Mutating a minibinder against an EfeO-type cupredoxin-like protein

The target is an EfeO-type cupredoxin-like domain-containing protein from Alicyclobacillus.

Target sequence: MGLTTVYTSTLTAHAQVSYNVTLTDSGISPATMSASEGEPVSMTIINRGTKVHNFVLPAFFIFTSNLQPGSSTSAKFTPDKTGSFPYYSDTGGQPEPGLRGTMAVH

Starting binder: NEEELDEEDRKDIIRFFENMTEQMEEAMRNNGSGSLTPEEIGQFFYYFLLFLPWLRERRRRRRRRQ

Computed backbone of the complex, before any changes:
Amino acid sequence: MGLTTVYTSTLTAHAQVSYNVTLTDSGISPATMSASEGEPVSMTIINRGTKVHNFVLPAFFIFTSNLQPGSSTSAKFTPDKTGSFPYYSDTGGQPEPGLRGTMAVH
Amino acid sequence: NEEELDEEDRKDIIRFFENMTEQMEEAMRNNGSGSLTPEEIGQFFYYFLLFLPWLRERRRRRRRRQ
């Protein structure tokens, strides 16, 4: 008893961050996402509203298709700069009021 | 020499267009028509116009390290 070689399979495979992003007709949840420069970010983006919405984070070239109600997509990037960067829904060519948030990278 | 594209600039452009192609295909799949609507076409063109100034800013940062 007492094999202490428990796991060195310490995959820092979690040197990445993952978010479930929810679009509604009135907002984006979460309203703030945090990440570290150089560490991958993964997002699963679902439209739970009744209108068509998209998700745009232009500083890192994230531009999704328009999502029908109930549809989802995924997006991934590795931040290569620090700062605060807006994301928003921009269906129909104009940012939708209230559908915005901030990606904070440190 | 702001007008000349280097290898990193080309990689950024490729990443942008790969993302756009994937999203266009998804849009056509989701709208059930096999083609983009006029609104979708306008949206993707707008994305291209957003991409250009962000590409320029990334190019400026690369040169600032000199």

All structures here were computed, and each mutation's effect was inferred from a prediction model's score for the interface rather than measured.

The first candidate was L50W, in the binder's second helix, where leucine packed against the target's F63. By the score it was far superior to the starting design and became the baseline. Tryptophan reached the target's P58 and F61 as well as F63, and the binder's N19 gained a hydrogen bond to the target's F60 backbone, though the binder's W54 lost some packing. The broad indole ring probably covered this hydrophobic patch more fully.

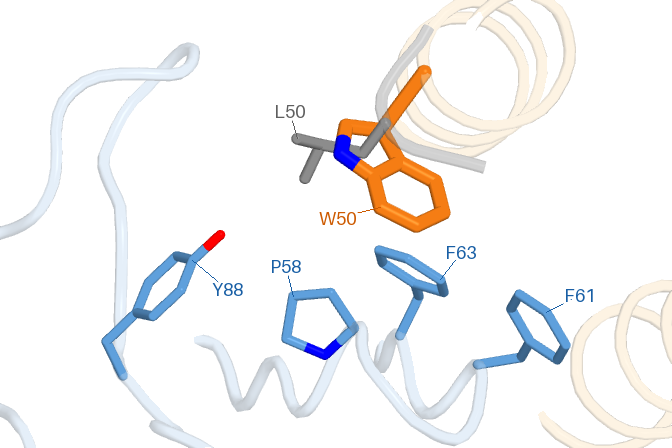
L50W, with the old side chain in gray, the new one in orange, and the target's P58, F61, F63 and Y88 in blue. Dashes in these pictures mark polar contacts in a single prediction; the discussion ignores those that don't recur across predictions.

A27E replaced an alanine in the first helix that only grazed the target's S65. This candidate was far inferior to the baseline. Glutamate formed hydrogen bonds with the target's S65 and T73, so the new contacts do not explain the drop. A larger side chain may be awkward to accommodate here.

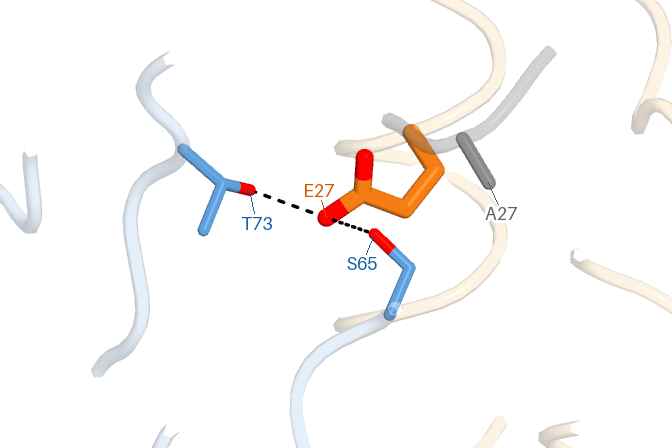
A27E beside the target's S65 and T73.

One residue earlier, E26P changed a glutamate that rested against the target's T73. The score placed it far below the baseline. Proline kept only slight contact with T73, and because it cannot donate a backbone hydrogen bond, it may also have disturbed the helix.

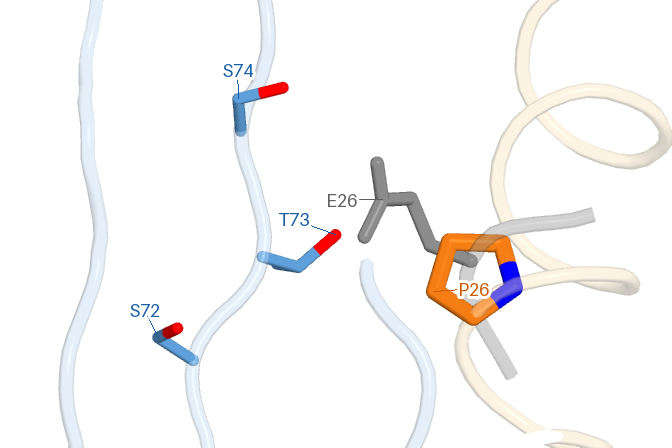
E26P with the target's S72, T73 and S74.

F51H altered a second-helix phenylalanine that lay against the target's F61. The result was far inferior, and the model could not place the binder with confidence. Histidine is smaller and more polar, probably a poor partner for this nonpolar ring.

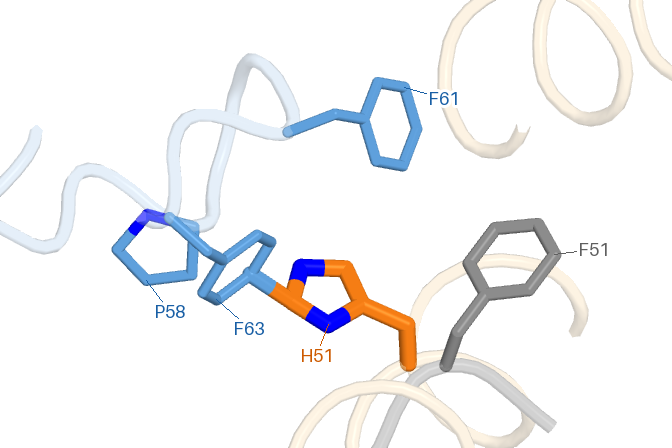
F51H with the target's P58, F61 and F63.

Next came Y47R, a turn earlier. The tyrosine packed against the target's V56, F63 and T64 while hydrogen bonding to N54 and the T64 backbone. It proved far inferior by the score, with no reliable binding arrangement predicted. Arginine likely could not reproduce that combination of flat hydrophobic surface and well-placed hydroxyl.

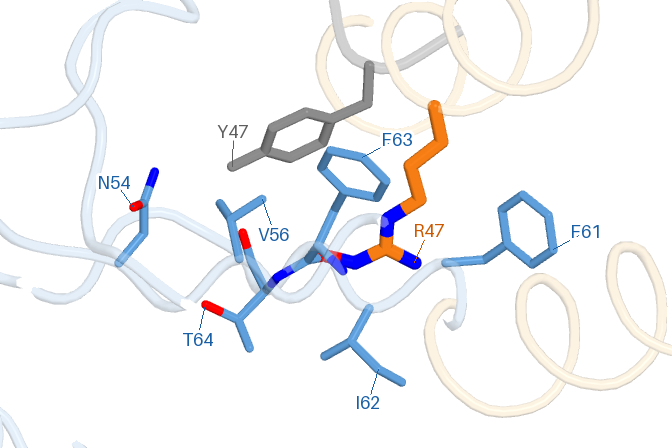
Y47R among the target's N54, V56, F63 and T64.

E39W, early in the second helix, replaced a glutamate hydrogen bonded to the target's N66. It scored about level with the baseline and was not kept. Tryptophan found no lasting contact with the target, suggesting that the original bond mattered little.

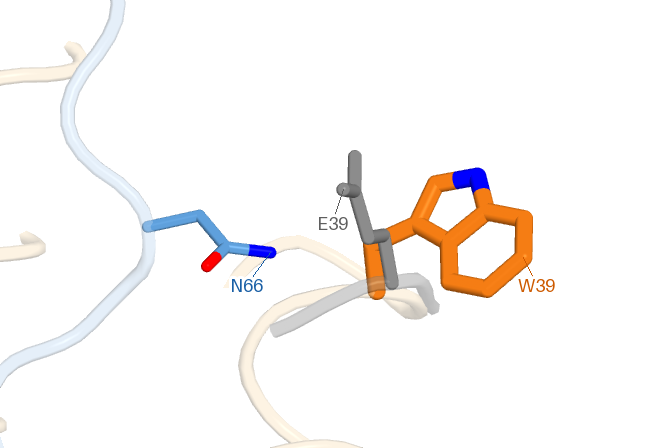
E39W near the target's N66.

In the first helix, R15Y replaced an arginine that touched the target's F61 and D80 and formed a salt bridge with the latter. The candidate was inferior. Tyrosine lost the bridge but packed against the target's F61 and F77 and hydrogen bonded to the T78 backbone. Its rigid ring may have fitted too poorly to repay that loss.

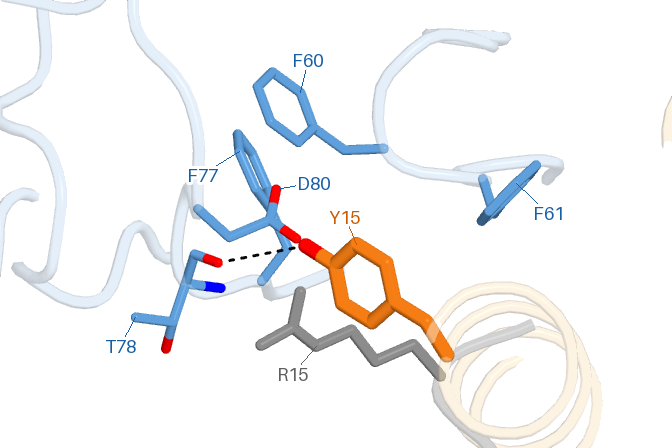
R15Y with the target's F61, F77, T78 and D80.

R15M exchanged the same arginine, with its salt bridge, for methionine. The score rated this superior, and it joined L50W in the baseline. Methionine nestled against the target's F60, F61 and F77, while the binder's N19 shifted its packing from the target's F61 to I62. Both replacements gave up the bridge, so the difference probably lay in how a flexible, nonpolar chain settled among three rings.

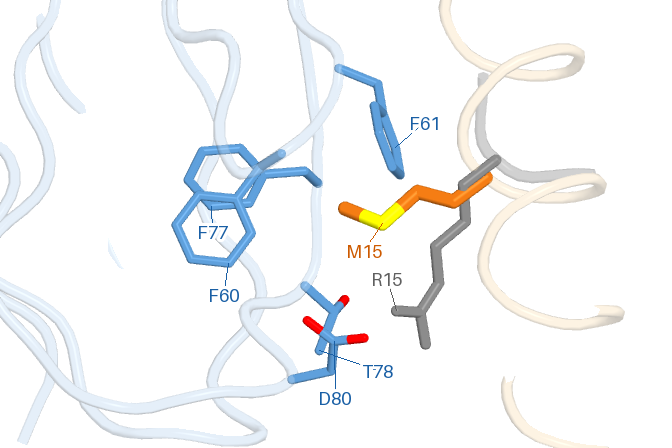
R15M with the target's F60, F61, F77 and D80.

W54F shrank a second-helix tryptophan that leaned on the target's F61. It came out inferior to the new baseline. Phenylalanine still touched F61, so the contacts give no clear explanation, though the smaller ring may have covered less surface.

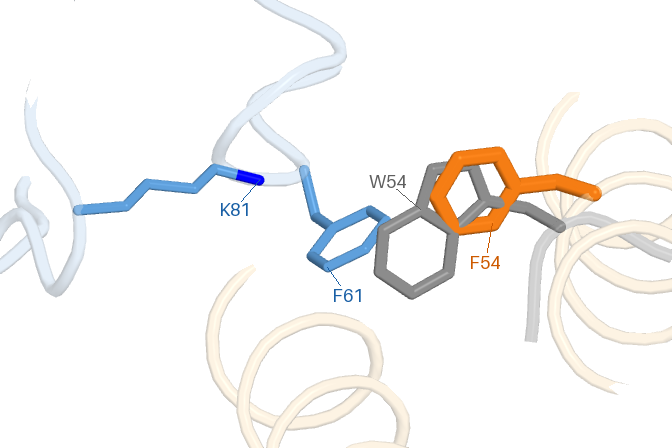
W54F near the target's F61 and K81.

F17E put a charge in place of a first-helix phenylalanine that had no consistent contact with the target. The score was essentially unchanged, and the baseline stayed as it was. Glutamate made no lasting contact either, as expected for a position outside the interface.

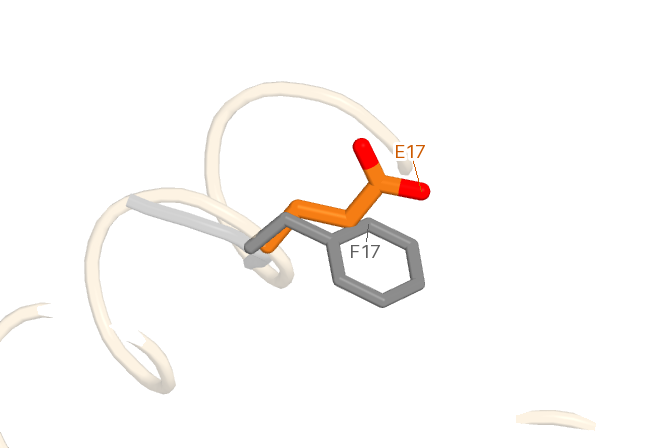
F17E, with no target residue close enough to draw.

F51M returned to the binder's phenylalanine beside the target's F61, this time with a nonpolar substitute. By the score it was far inferior. Methionine still touched F61, so contact alone was not enough. Taken with F51H, this suggests that the position needs both the shape and the hydrophobicity of phenylalanine.

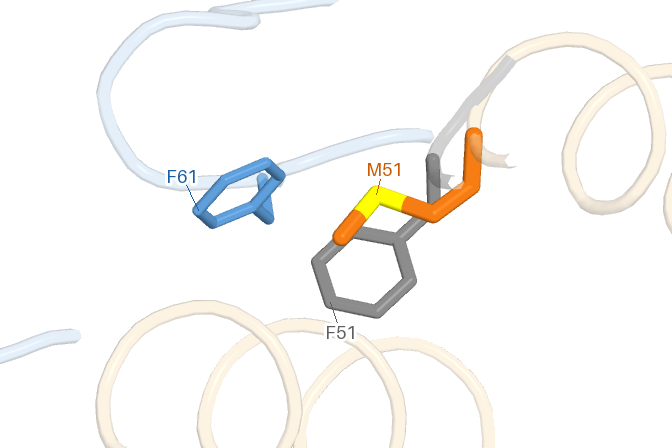
F51M against the target's F61.

F16M made the same substitution in the first helix, where phenylalanine spanned the target's F61 and F63. This candidate fell far below the baseline. Methionine reached only F61, and a salt bridge between the binder's E22 and the target's K76 disappeared. The ring's reach across both target phenylalanines was probably important.

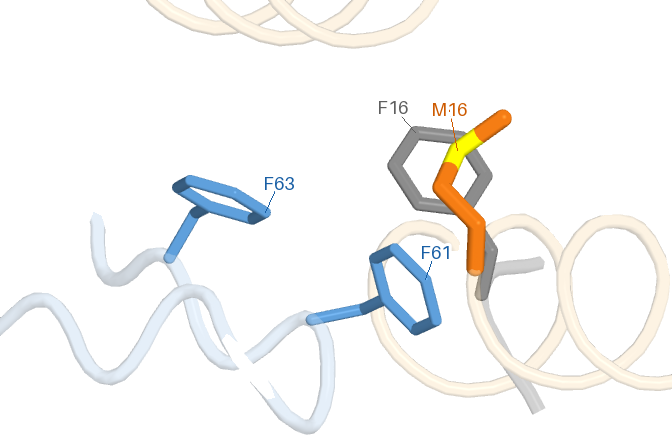
F16M with the target's F61 and F63.

Y47V shortened the tyrosine that packed against the target's V56 and F63 and hydrogen bonded to N54 and the T64 backbone. The score judged it inferior. Valine retained only the F63 contact, and the binder's E22 again lost its salt bridge. As with arginine, the likely problem was that valine could not do both of tyrosine's jobs.

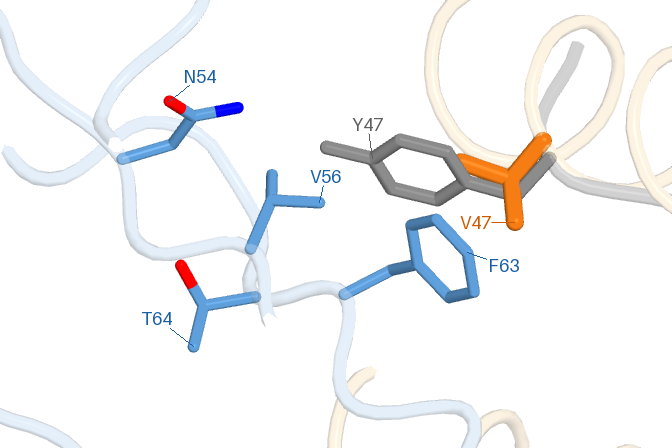
Y47V with the target's N54, V56, F63 and T64.

E26D trimmed one carbon from a glutamate that, in this baseline, hydrogen bonded to the target's S74. Its score was inferior. Aspartate bonded to the target's T73 instead. Both aspartate and proline are shorter than glutamate and less suited to a helix, and either property could have contributed.

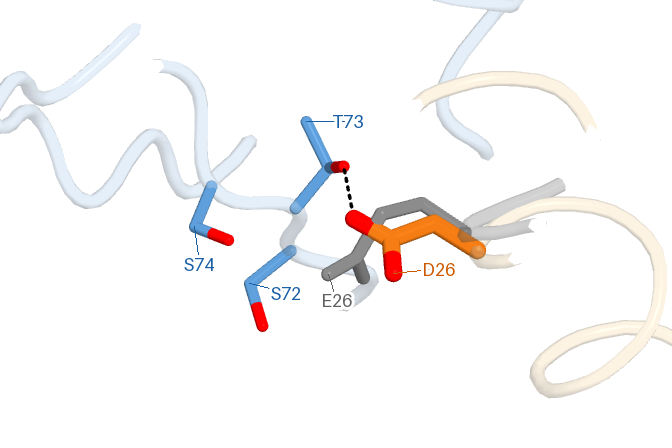
E26D beside the target's S72, T73 and S74.

D12W replaced a first-helix aspartate that touched the target's F61 and sat near the similarly charged D80. This was inferior to the baseline. Tryptophan removed the like-charge pairing and still touched F61, but the binder's M15 lost contact with the target's F60. The bulky ring may have disrupted its neighbor's packing.

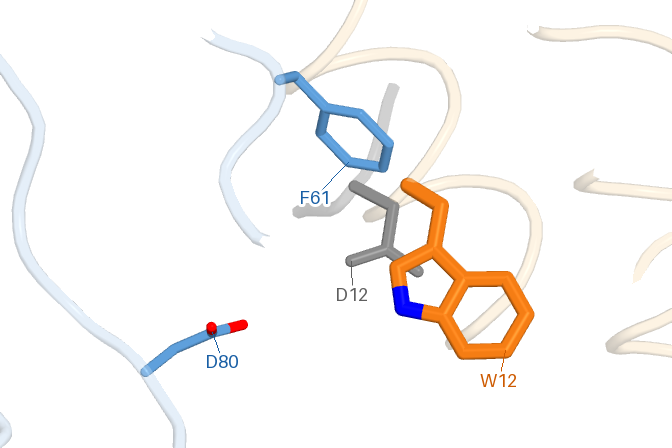
D12W near the target's F61 and D80.

F44L changed a second-helix phenylalanine resting on the target's S65. The candidate ranked as far inferior. Leucine made no persistent target contact, and the binder's D12, N19 and E22 all lost interactions, although N19 picked up the target's F61. Those distant changes suggest that the ring helped position the two helices.

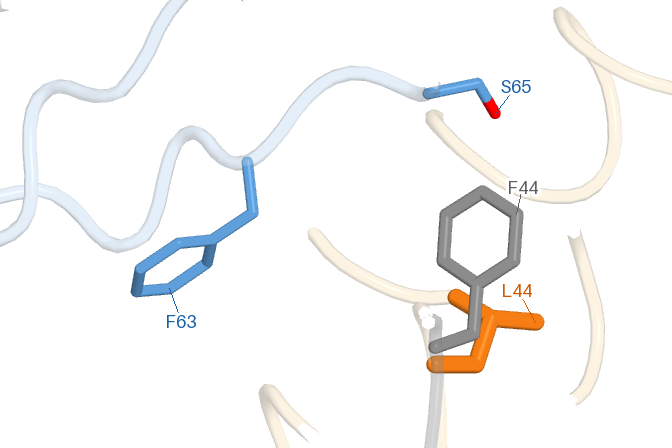
F44L with the target's F63 and S65.

A27Y put a ring in place of the alanine that brushed the target's S65. It was inferior by the score. Tyrosine packed against S65, and the second helix gained contacts, but the binder's M15 lost the target's F60 and the E22 salt bridge broke. With glutamate also unfavorable here, extra bulk may have nudged the binder out of its preferred position.

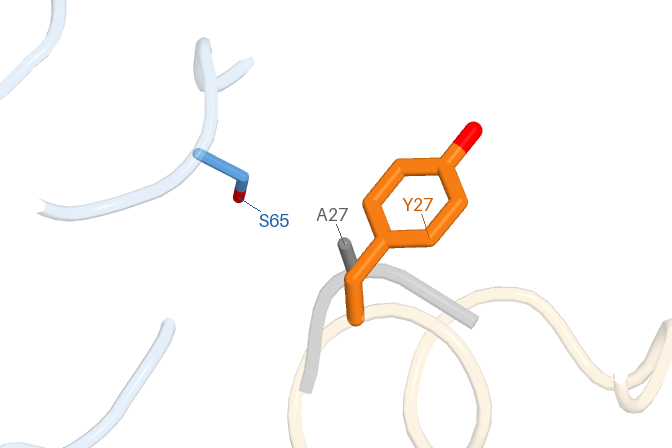
A27Y beside the target's S65.

N30R lengthened a first-helix asparagine that hydrogen bonded to the backbone of the target's S72. The score found it superior, and it was kept. Arginine preserved that bond and added others to the target's S65 and T73, while the binder's Q43 gained packing against S65. A long side chain with several hydrogen bond donors probably suited this cluster of hydroxyls.

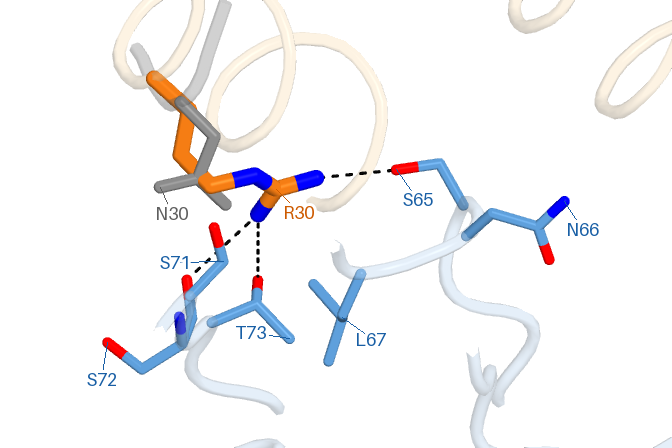
N30R with the target's S65, S72 and T73.

The best design combined L50W, R15M and N30R. It was far superior to the start by the score, with a confidently predicted interface.

Final binder: NEEELDEEDRKDIIMFFENMTEQMEEAMRRNGSGSLTPEEIGQFFYYFLWFLPWLRERRRRRRRRQ

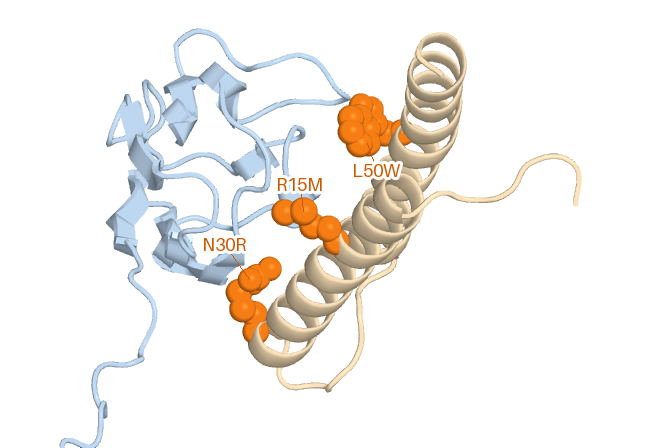
The final complex, with the target in pale blue, the binder in pale orange and the mutated side chains as orange spheres.

For this target, the predictions favor broad nonpolar coverage of the strand residues F61 and F63. On the binder, that means phenylalanine at 16 and 51 and tryptophan at 50 and 54, with a flexible methionine at 15 reaching the target's F60 and F77. The binder's Y47 combines packing with hydrogen bonds to the target's N54 and T64, while the binder's F44 rests against the target's S65. Along the polar stretch formed by the target's S65 and S72 to S74, the predictions favor long hydrogen-bonding side chains, namely glutamate at binder position 26 and arginine at 30, with a small alanine at 27.

The predictions argue against shrinking the binder's interface aromatics or making them more polar, placing proline or aspartate at 26, and adding bulk at 12 or 27. Binder positions 17 and 39 each tolerated the one substitution tried. Extra hydrogen bonds alone did not ensure a better predicted interface, and the most dependable guide was to preserve the aromatic packing around the target's F61 and F63.